The target is pyridoxine/pyridoxamine 5'-phosphate oxidase from Actinomycetes.

Target sequence: MGVELSEAVRALIDGRNYAALATINADGGPQTSAMWVGRDGDDLLFSTVAGRSKERNMRRDPRVSVTIMDREDPERYTEIRGRASITPDPERSLDNELSHKYDGRDAGPDAPGAERVIVRVVAERVTGHVR

Starting nanobody (VHH) binder, numbered sequentially along the chain: QVQLQESGGGLVQAGGSLRLTCALSERFNPLYNLGWFRQPPGKEREFVASLLWAFGSTHYTDSVKGRFTISRDNAENTLYLQMNSLKTEDTAVYYCAAGESGDPSDPEDYDYWGQGTQVTVSS

In silico complex, binder last:
Amino acid sequence: MGVELSEAVRALIDGRNYAALATINADGGPQTSAMWVGRDGDDLLFSTVAGRSKERNMRRDPRVSVTIMDREDPERYTEIRGRASITPDPERSLDNELSHKYDGRDAGPDAPGAERVIVRVVAERVTGHVR
Amino acid sequence: QVQLQESGGGLVQAGGSLRLTCALSERFNPLYNLGWFRQPPGKEREFVASLLWAFGSTHYTDSVKGRFTISRDNAENTLYLQMNSLKTEDTAVYYCAAGESGDPSDPEDYDYWGQGTQVTVSS
């Protein structure tokens, strides 16, 4: 069961702000990477490829933390803690949507054999300066 | 079709220098890591250096720190590896690679790979 996001948090996600996505490595240490982010209702969406270290991390341990800072005023930030689930994106619909949002065009082709996936994060706790 | 093509390998004496070039056929989004990996004779492919395209942040394996420099040329869409003070243990096939932002030292986080260029360091 996820929590509702405020208008202000939704605006941070909807803007062209980059997300820092933290996942848990097999040894329990964190891994953080910069990502494009989208939204479906109050869920966060990320596009990645099956087999990546972050994707393997989230399949093993779905706990994640996502920080989004306003590009113009980085002290306006939110941290969203939640759980990830992963589903296939064979049509690359999210990949293209995010590419349009951030880069103004459809995503380029994936490498041969790549399996694009959607990471859905259901928010469990919101912290930071924007809540 | 994204393609990466290495060049600049060859035979060099220990203590010498080489510069490897990786030509990229397309621009990647700014959150891609670009990297160099190498495969020594009879060994597994290993991480050498990486560069995050957007910010120019670099990361090096310990054995090459201070000797190797990764860099880029945005206008030519090219990645470089300057290799100085070469040692015989640097002998390997060198590969350039590109992938979305993740663990820059993990080859599984790279989607595109070049064909490789041989570097041989003689004593």

All structures and binding effects described here are predicted by computation, and none has been measured in a laboratory.

Carrying S101->E/G102->R in CDR3, the binder is predicted to attach to the target less firmly than the starting design. The mutations replace two small residues with long, oppositely charged ones. Neither the starting design nor this mutant can be placed reliably on the target, so no contact explains the result. The starting sequence remains the working design.

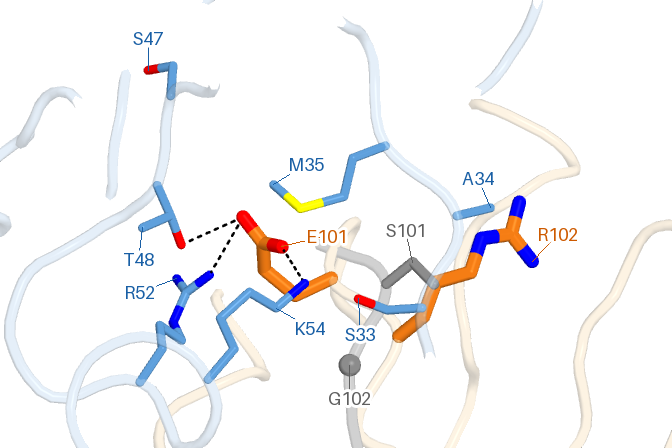
S101->E/G102->R is shown with the old side chains in gray, the new ones in orange and target residues, including S33, A34, R52 and K54, in blue. Throughout, dashed lines are the polar contacts of just the one model drawn; the text counts only contacts that most of the models share.

The L31->R/D106->P mutant's predicted affinity for the target decreases. A hydrophobic side chain in CDR1 becomes positively charged, and an acidic one in CDR3 gives way to proline, which restricts the backbone. The binding mode is still uncertain and the loss cannot be assigned to either mutation. Both are discarded.

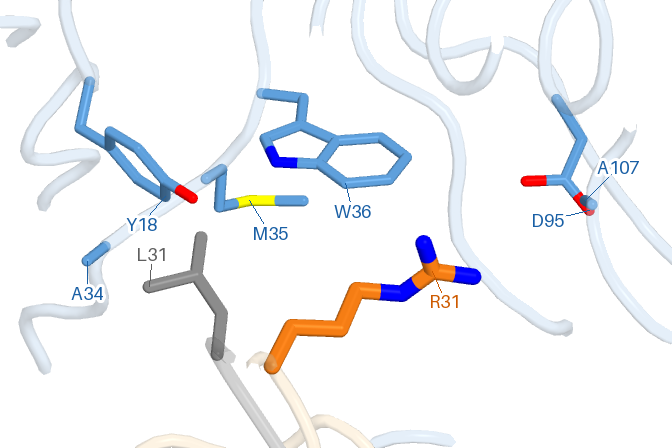
L31->R is shown with nearby target residues, including Y18, A34, M35 and W36.

In the model, the G102->N/D109->E mutant seems to bind the target less strongly than the working design. Both mutations lie in CDR3, where one replaces a flexible glycine and the other lengthens an acidic side chain by one carbon. Without a dependable structure of the complex the cause is unresolved, and neither is kept.

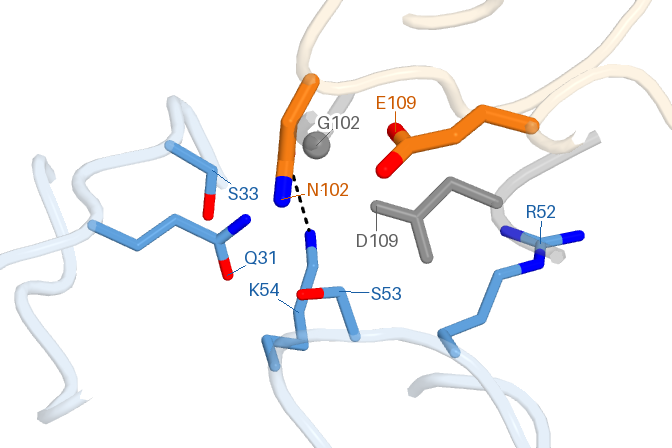
G102->N/D109->E is shown with target Q31, S33, R52, S53 and K54.

Relative to the working design, D106->Y weakens the computed association with the target. This single mutation exchanges a small, negatively charged CDR3 side chain for a large, neutral aromatic one. Either the lost charge or the added bulk could be responsible, but the binder's placement is too uncertain to tell. D106 is retained.

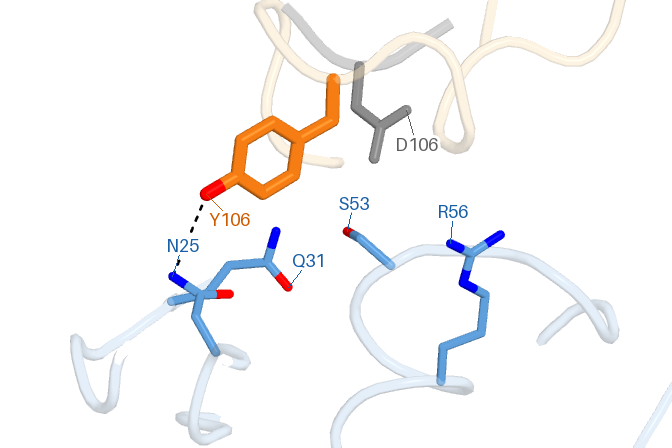
D106->Y is shown with target N25, Q31, S53 and R56.

Predicted binding after E108->S/Y112->F is better than that of the working design. The binder, which previously had no well-defined position, now adopts one on the target. In CDR3, S108 forms a hydrogen bond with target R56, and F112 lies against the target loop residues D110 and A111.

A short hydroxyl side chain may fit beside the arginine more easily than glutamate does, and phenylalanine keeps the aromatic ring while shedding a polar group. This mutant alone does not separate the two effects. Both mutations enter the working design.

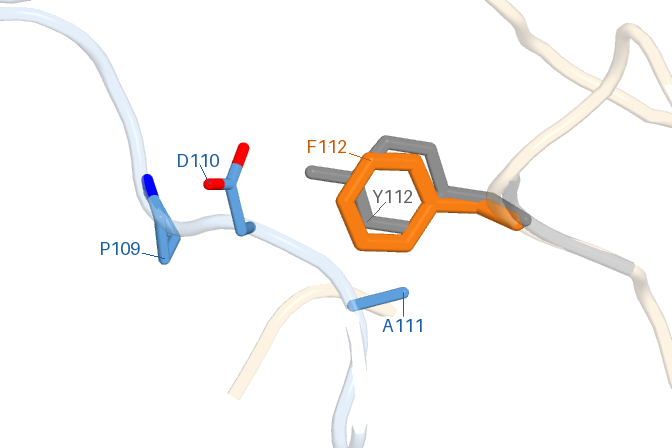
Y112->F is shown with target P109, D110 and A111.

Carrying R27->D/P30->D in CDR1, the binder is expected to attach to the target more firmly. Binder R27 has no persistent partner, whereas D27 makes a backbone hydrogen bond to target R105. Binder P30 only grazes target Y18, W36 and D103, whereas D30 forms a hydrogen bond with Y18, whose hydroxyl is a good donor for a carboxylate. Elsewhere, binder D109 no longer rests against target R52. The two new bonds plausibly outweigh that loss, although their shares are unknown, and the pair is carried forward.

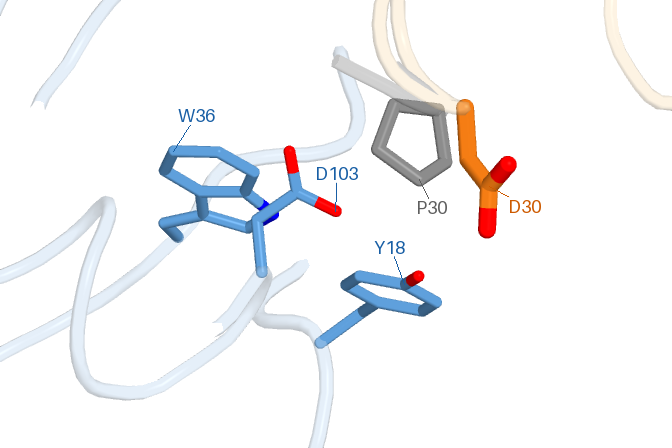
P30->D is shown with target Y18, W36 and D103.

The S101->L mutant's modelled affinity for the target decreases. In CDR3, S101 forms one hydrogen bond with the backbone of target A34 and another, through its own backbone, with target K54. Leucine preserves the bond to K54 but has no hydroxyl to offer A34. This suggests that the site suits a small polar side chain better than a larger hydrophobic one, and S101 stays.

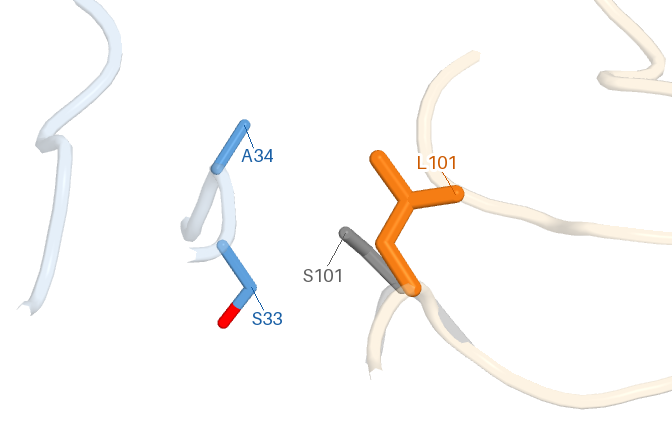
S101->L is shown with target S33 and A34.

The E26->H/D27->R mutant appears, by prediction, to bind the target more strongly than the working design. In CDR1, E26 lightly touches target P109, and H26 makes similarly marginal contact with target G108 and P109. Restoring R27 gives up the backbone hydrogen bond to target R105, while in CDR3 binder E100 gains a backbone hydrogen bond to target R52.

The local contacts do not account for the improvement, which may instead reflect the new CDR3 bond or the removal of two negative charges. The working design takes both mutations and keeps D30.

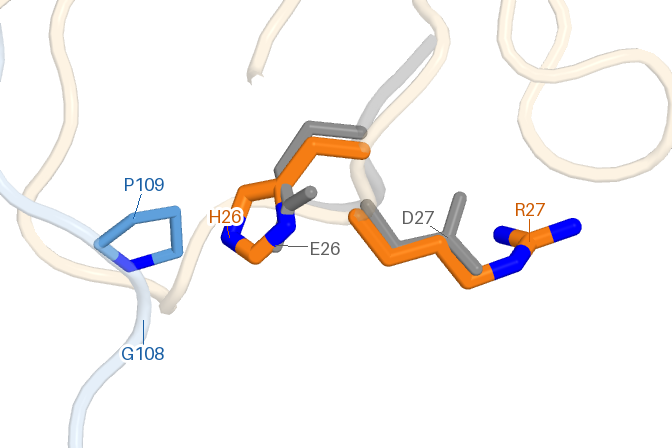
E26->H/D27->R is shown with target G108 and P109.

Relative to the working design, D109->N greatly weakens the predicted association with the target. In CDR3, D109 forms hydrogen bonds with both the backbone and the side chain of S53, which lies in a target helix. N109 keeps only the side-chain bond, and binder E100 now leans on target R52 without its backbone hydrogen bond. Because asparagine is almost the same size as aspartate, the large loss probably comes from exchanging a charged group with two acceptor oxygens for a neutral amide. The mutation is dropped.

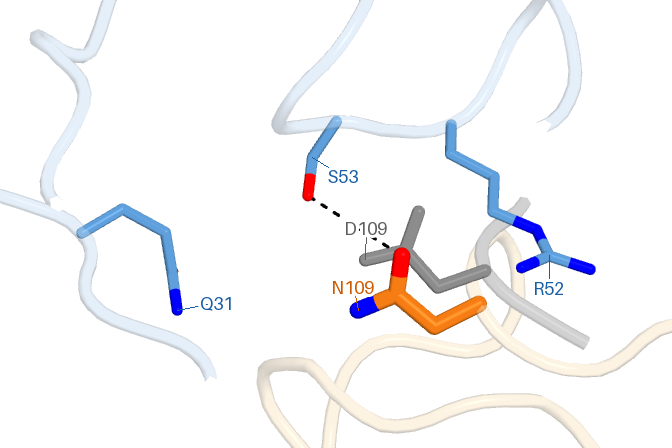
D109->N is shown with target Q31, R52 and S53.

Computed binding after D111->G is better than that of the working design. In CDR3, D111 forms a salt bridge with target R52, whereas G111 only brushes target R52 and A111. Binder E100 also loses its salt bridge and backbone hydrogen bond with R52, and binder S108 gains a backbone hydrogen bond to that arginine.

An improvement despite two lost salt bridges is not readily explained by the contacts. One possibility is that glycine frees the loop to settle more favorably around target R52. G111 joins the working design.

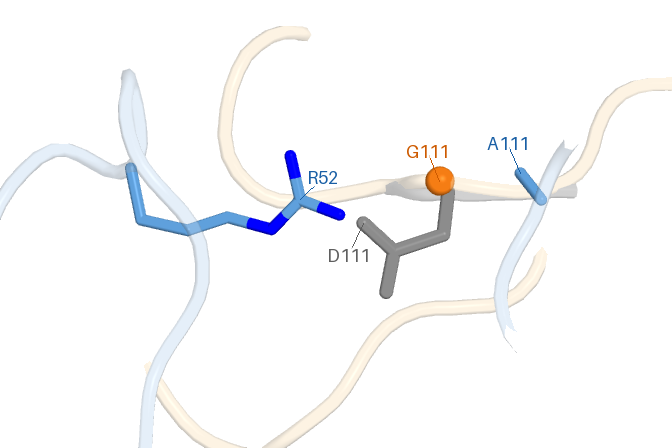
D111->G is shown with target R52 and A111.

Carrying N29->H/D103->S, the binder is predicted to attach to the target with about equal firmness. In CDR1, H29 lies against target W36 just as N29 does. In CDR3, D103 makes glancing contact with target Q31 and S53, and S103 with Q31 alone.

Binder D30 gains packing against target Y18 and a hydrogen bond to target W36. However, binder S101 and S108 lose their backbone hydrogen bonds to target K54 and R52, respectively, and binder D109 loses its packing against target S53. The gains in CDR1 may offset the losses in CDR3, and the working design is unchanged.

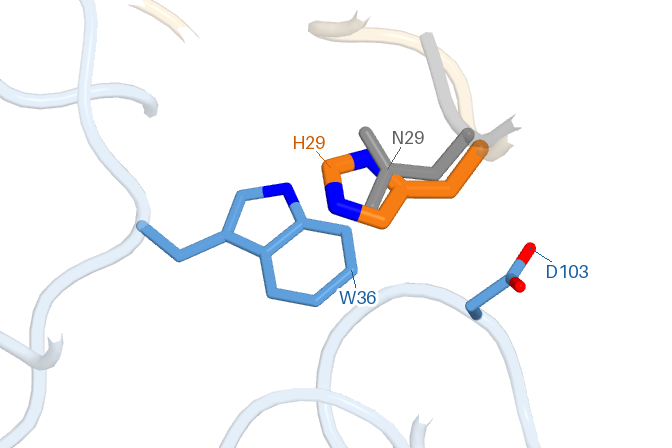
N29->H is shown with target W36 and D103.

The F112->Y mutant's predicted affinity for the target decreases. Either ring at this CDR3 position rests on target D110 and A111, and tyrosine adds a hydrogen bond to the backbone of target P109. The contacts alone therefore do not explain the loss. The bond may fail to repay the cost of stripping water from the hydroxyl. This reversion indicates that phenylalanine contributes in its own right, and F112 is kept.

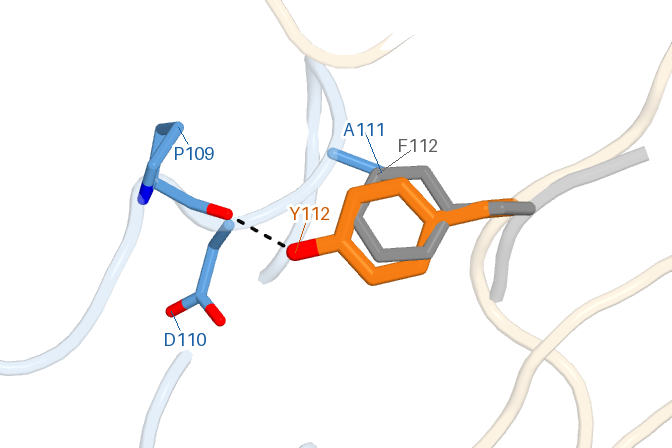
F112->Y is shown with target P109, D110 and A111.

As modelled on the current sequence, the D106->Y mutant seems to bind the target less strongly than the working design. Binder D106 forms a salt bridge with target R56, which Y106 trades for packing against target S53. The outcome matches that on the starting sequence and suggests that charge pairing is worth more here than aromatic surface. D106 stays in place.

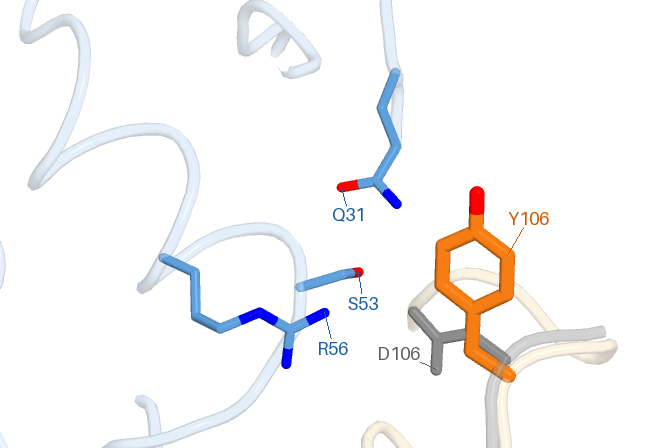
D106->Y is shown with target Q31, S53 and R56.

Relative to the working design, R27->K leaves the computed association with the target essentially unaltered. Both side chains are long and positively charged, and each makes only slight contact with target R105. A neutral result is consistent with a conservative exchange at a peripheral CDR1 position. The working design keeps R27.

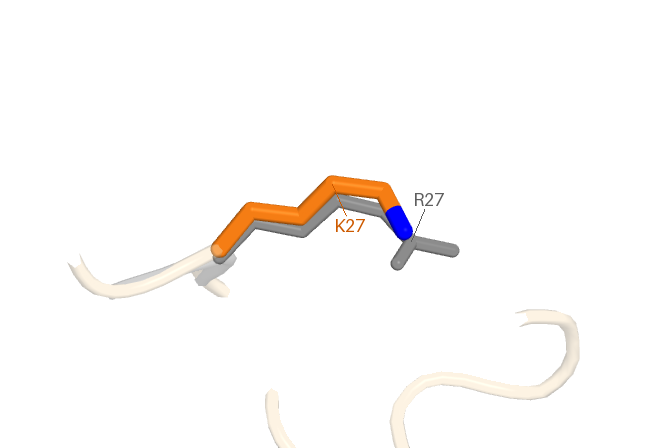
R27->K is shown with no target residue near enough to be drawn.

Predicted binding after H26->Q/F112->Y is worse than that of the working design. Binder Q26 sits against target P109, where H26 only skims target G108 and P109. Binder Y112 again keeps the ring's packing and adds a hydrogen bond to the backbone of P109, but binder S108 loses its backbone hydrogen bond to target R52. Since F112->Y is unfavorable alone, it may account for the result, and the effect of Q26 remains unknown. Neither mutation is adopted.

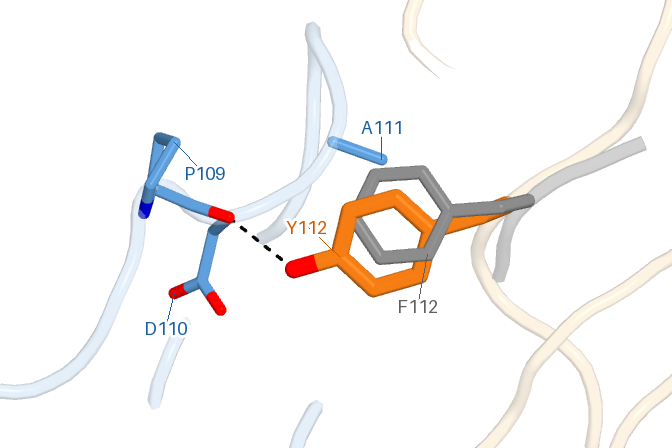
F112->Y is shown in the double mutant with target P109, D110 and A111.

Carrying D109->N, now alongside G111, the binder is expected to attach to the target far less firmly. This time N109 keeps both hydrogen bonds to target S53, although it loses the packing that D109 makes there. Binder S108 loses its backbone hydrogen bond to target R52, and binder E100 is no longer close to the like charge of target D95.

The loss is large whether one or both bonds to S53 survive, which points to the carboxylate itself. Its charge plausibly suits a surface bearing target R52, K54 and R56. D109 is retained.

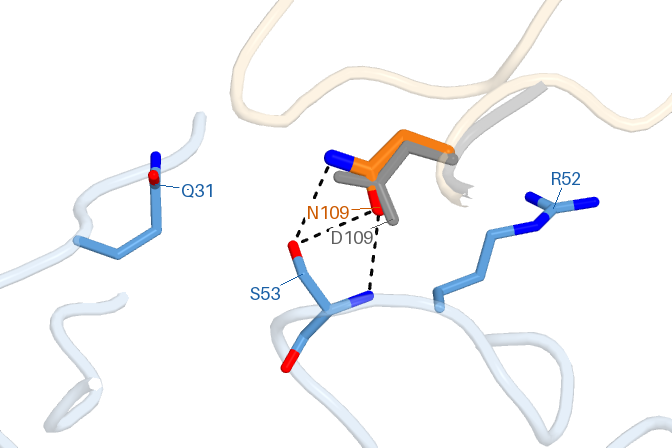
D109->N is shown with target Q31, R52 and S53.

The best design overall is the starting sequence with E26->H/P30->D/E108->S/D111->G/Y112->F. It is predicted to bind far better than the starting design, and its interface is modelled with confidence.

Final sequence: QVQLQESGGGLVQAGGSLRLTCALSHRFNDLYNLGWFRQPPGKEREFVASLLWAFGSTHYTDSVKGRFTISRDNAENTLYLQMNSLKTEDTAVYYCAAGESGDPSDPSDYGFWGQGTQVTVSS

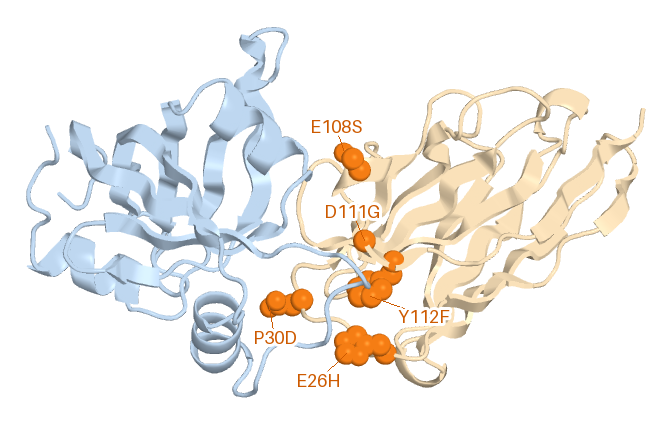
The whole final complex is shown with the target in pale blue, the binder in pale orange and the side chains that differ from the start as orange spheres.

The predictions favor a binder whose CDR3 presents short acidic and hydroxyl side chains to the basic target segment from R52 to R56. Aspartate at binder position 109, bonded to target S53, is the strongest preference. Binder D106 and S108 both engage target R56, while binder S101 links target A34 and K54. Glycine is favored over aspartate at binder position 111, and phenylalanine over tyrosine at 112, against target D110 and A111.

In CDR1, the modelled interface uses D30 to bond with target Y18, N29 to contact target W36, and the hydrophobic L31 to cover target A34, M35 and W36, although no single mutation isolates these roles. Framework V2 rests on target P109, and binder E100 pairs with target R116 while lying near the acidic target residues D95 and D110. Binder position 27 accepts arginine or lysine about equally.

The predictions argue against an amide at binder position 109, bulky replacements at 101 or 106, and a ring hydroxyl at 112. An additional hydrogen bond or salt bridge does not by itself ensure better predicted binding to this target.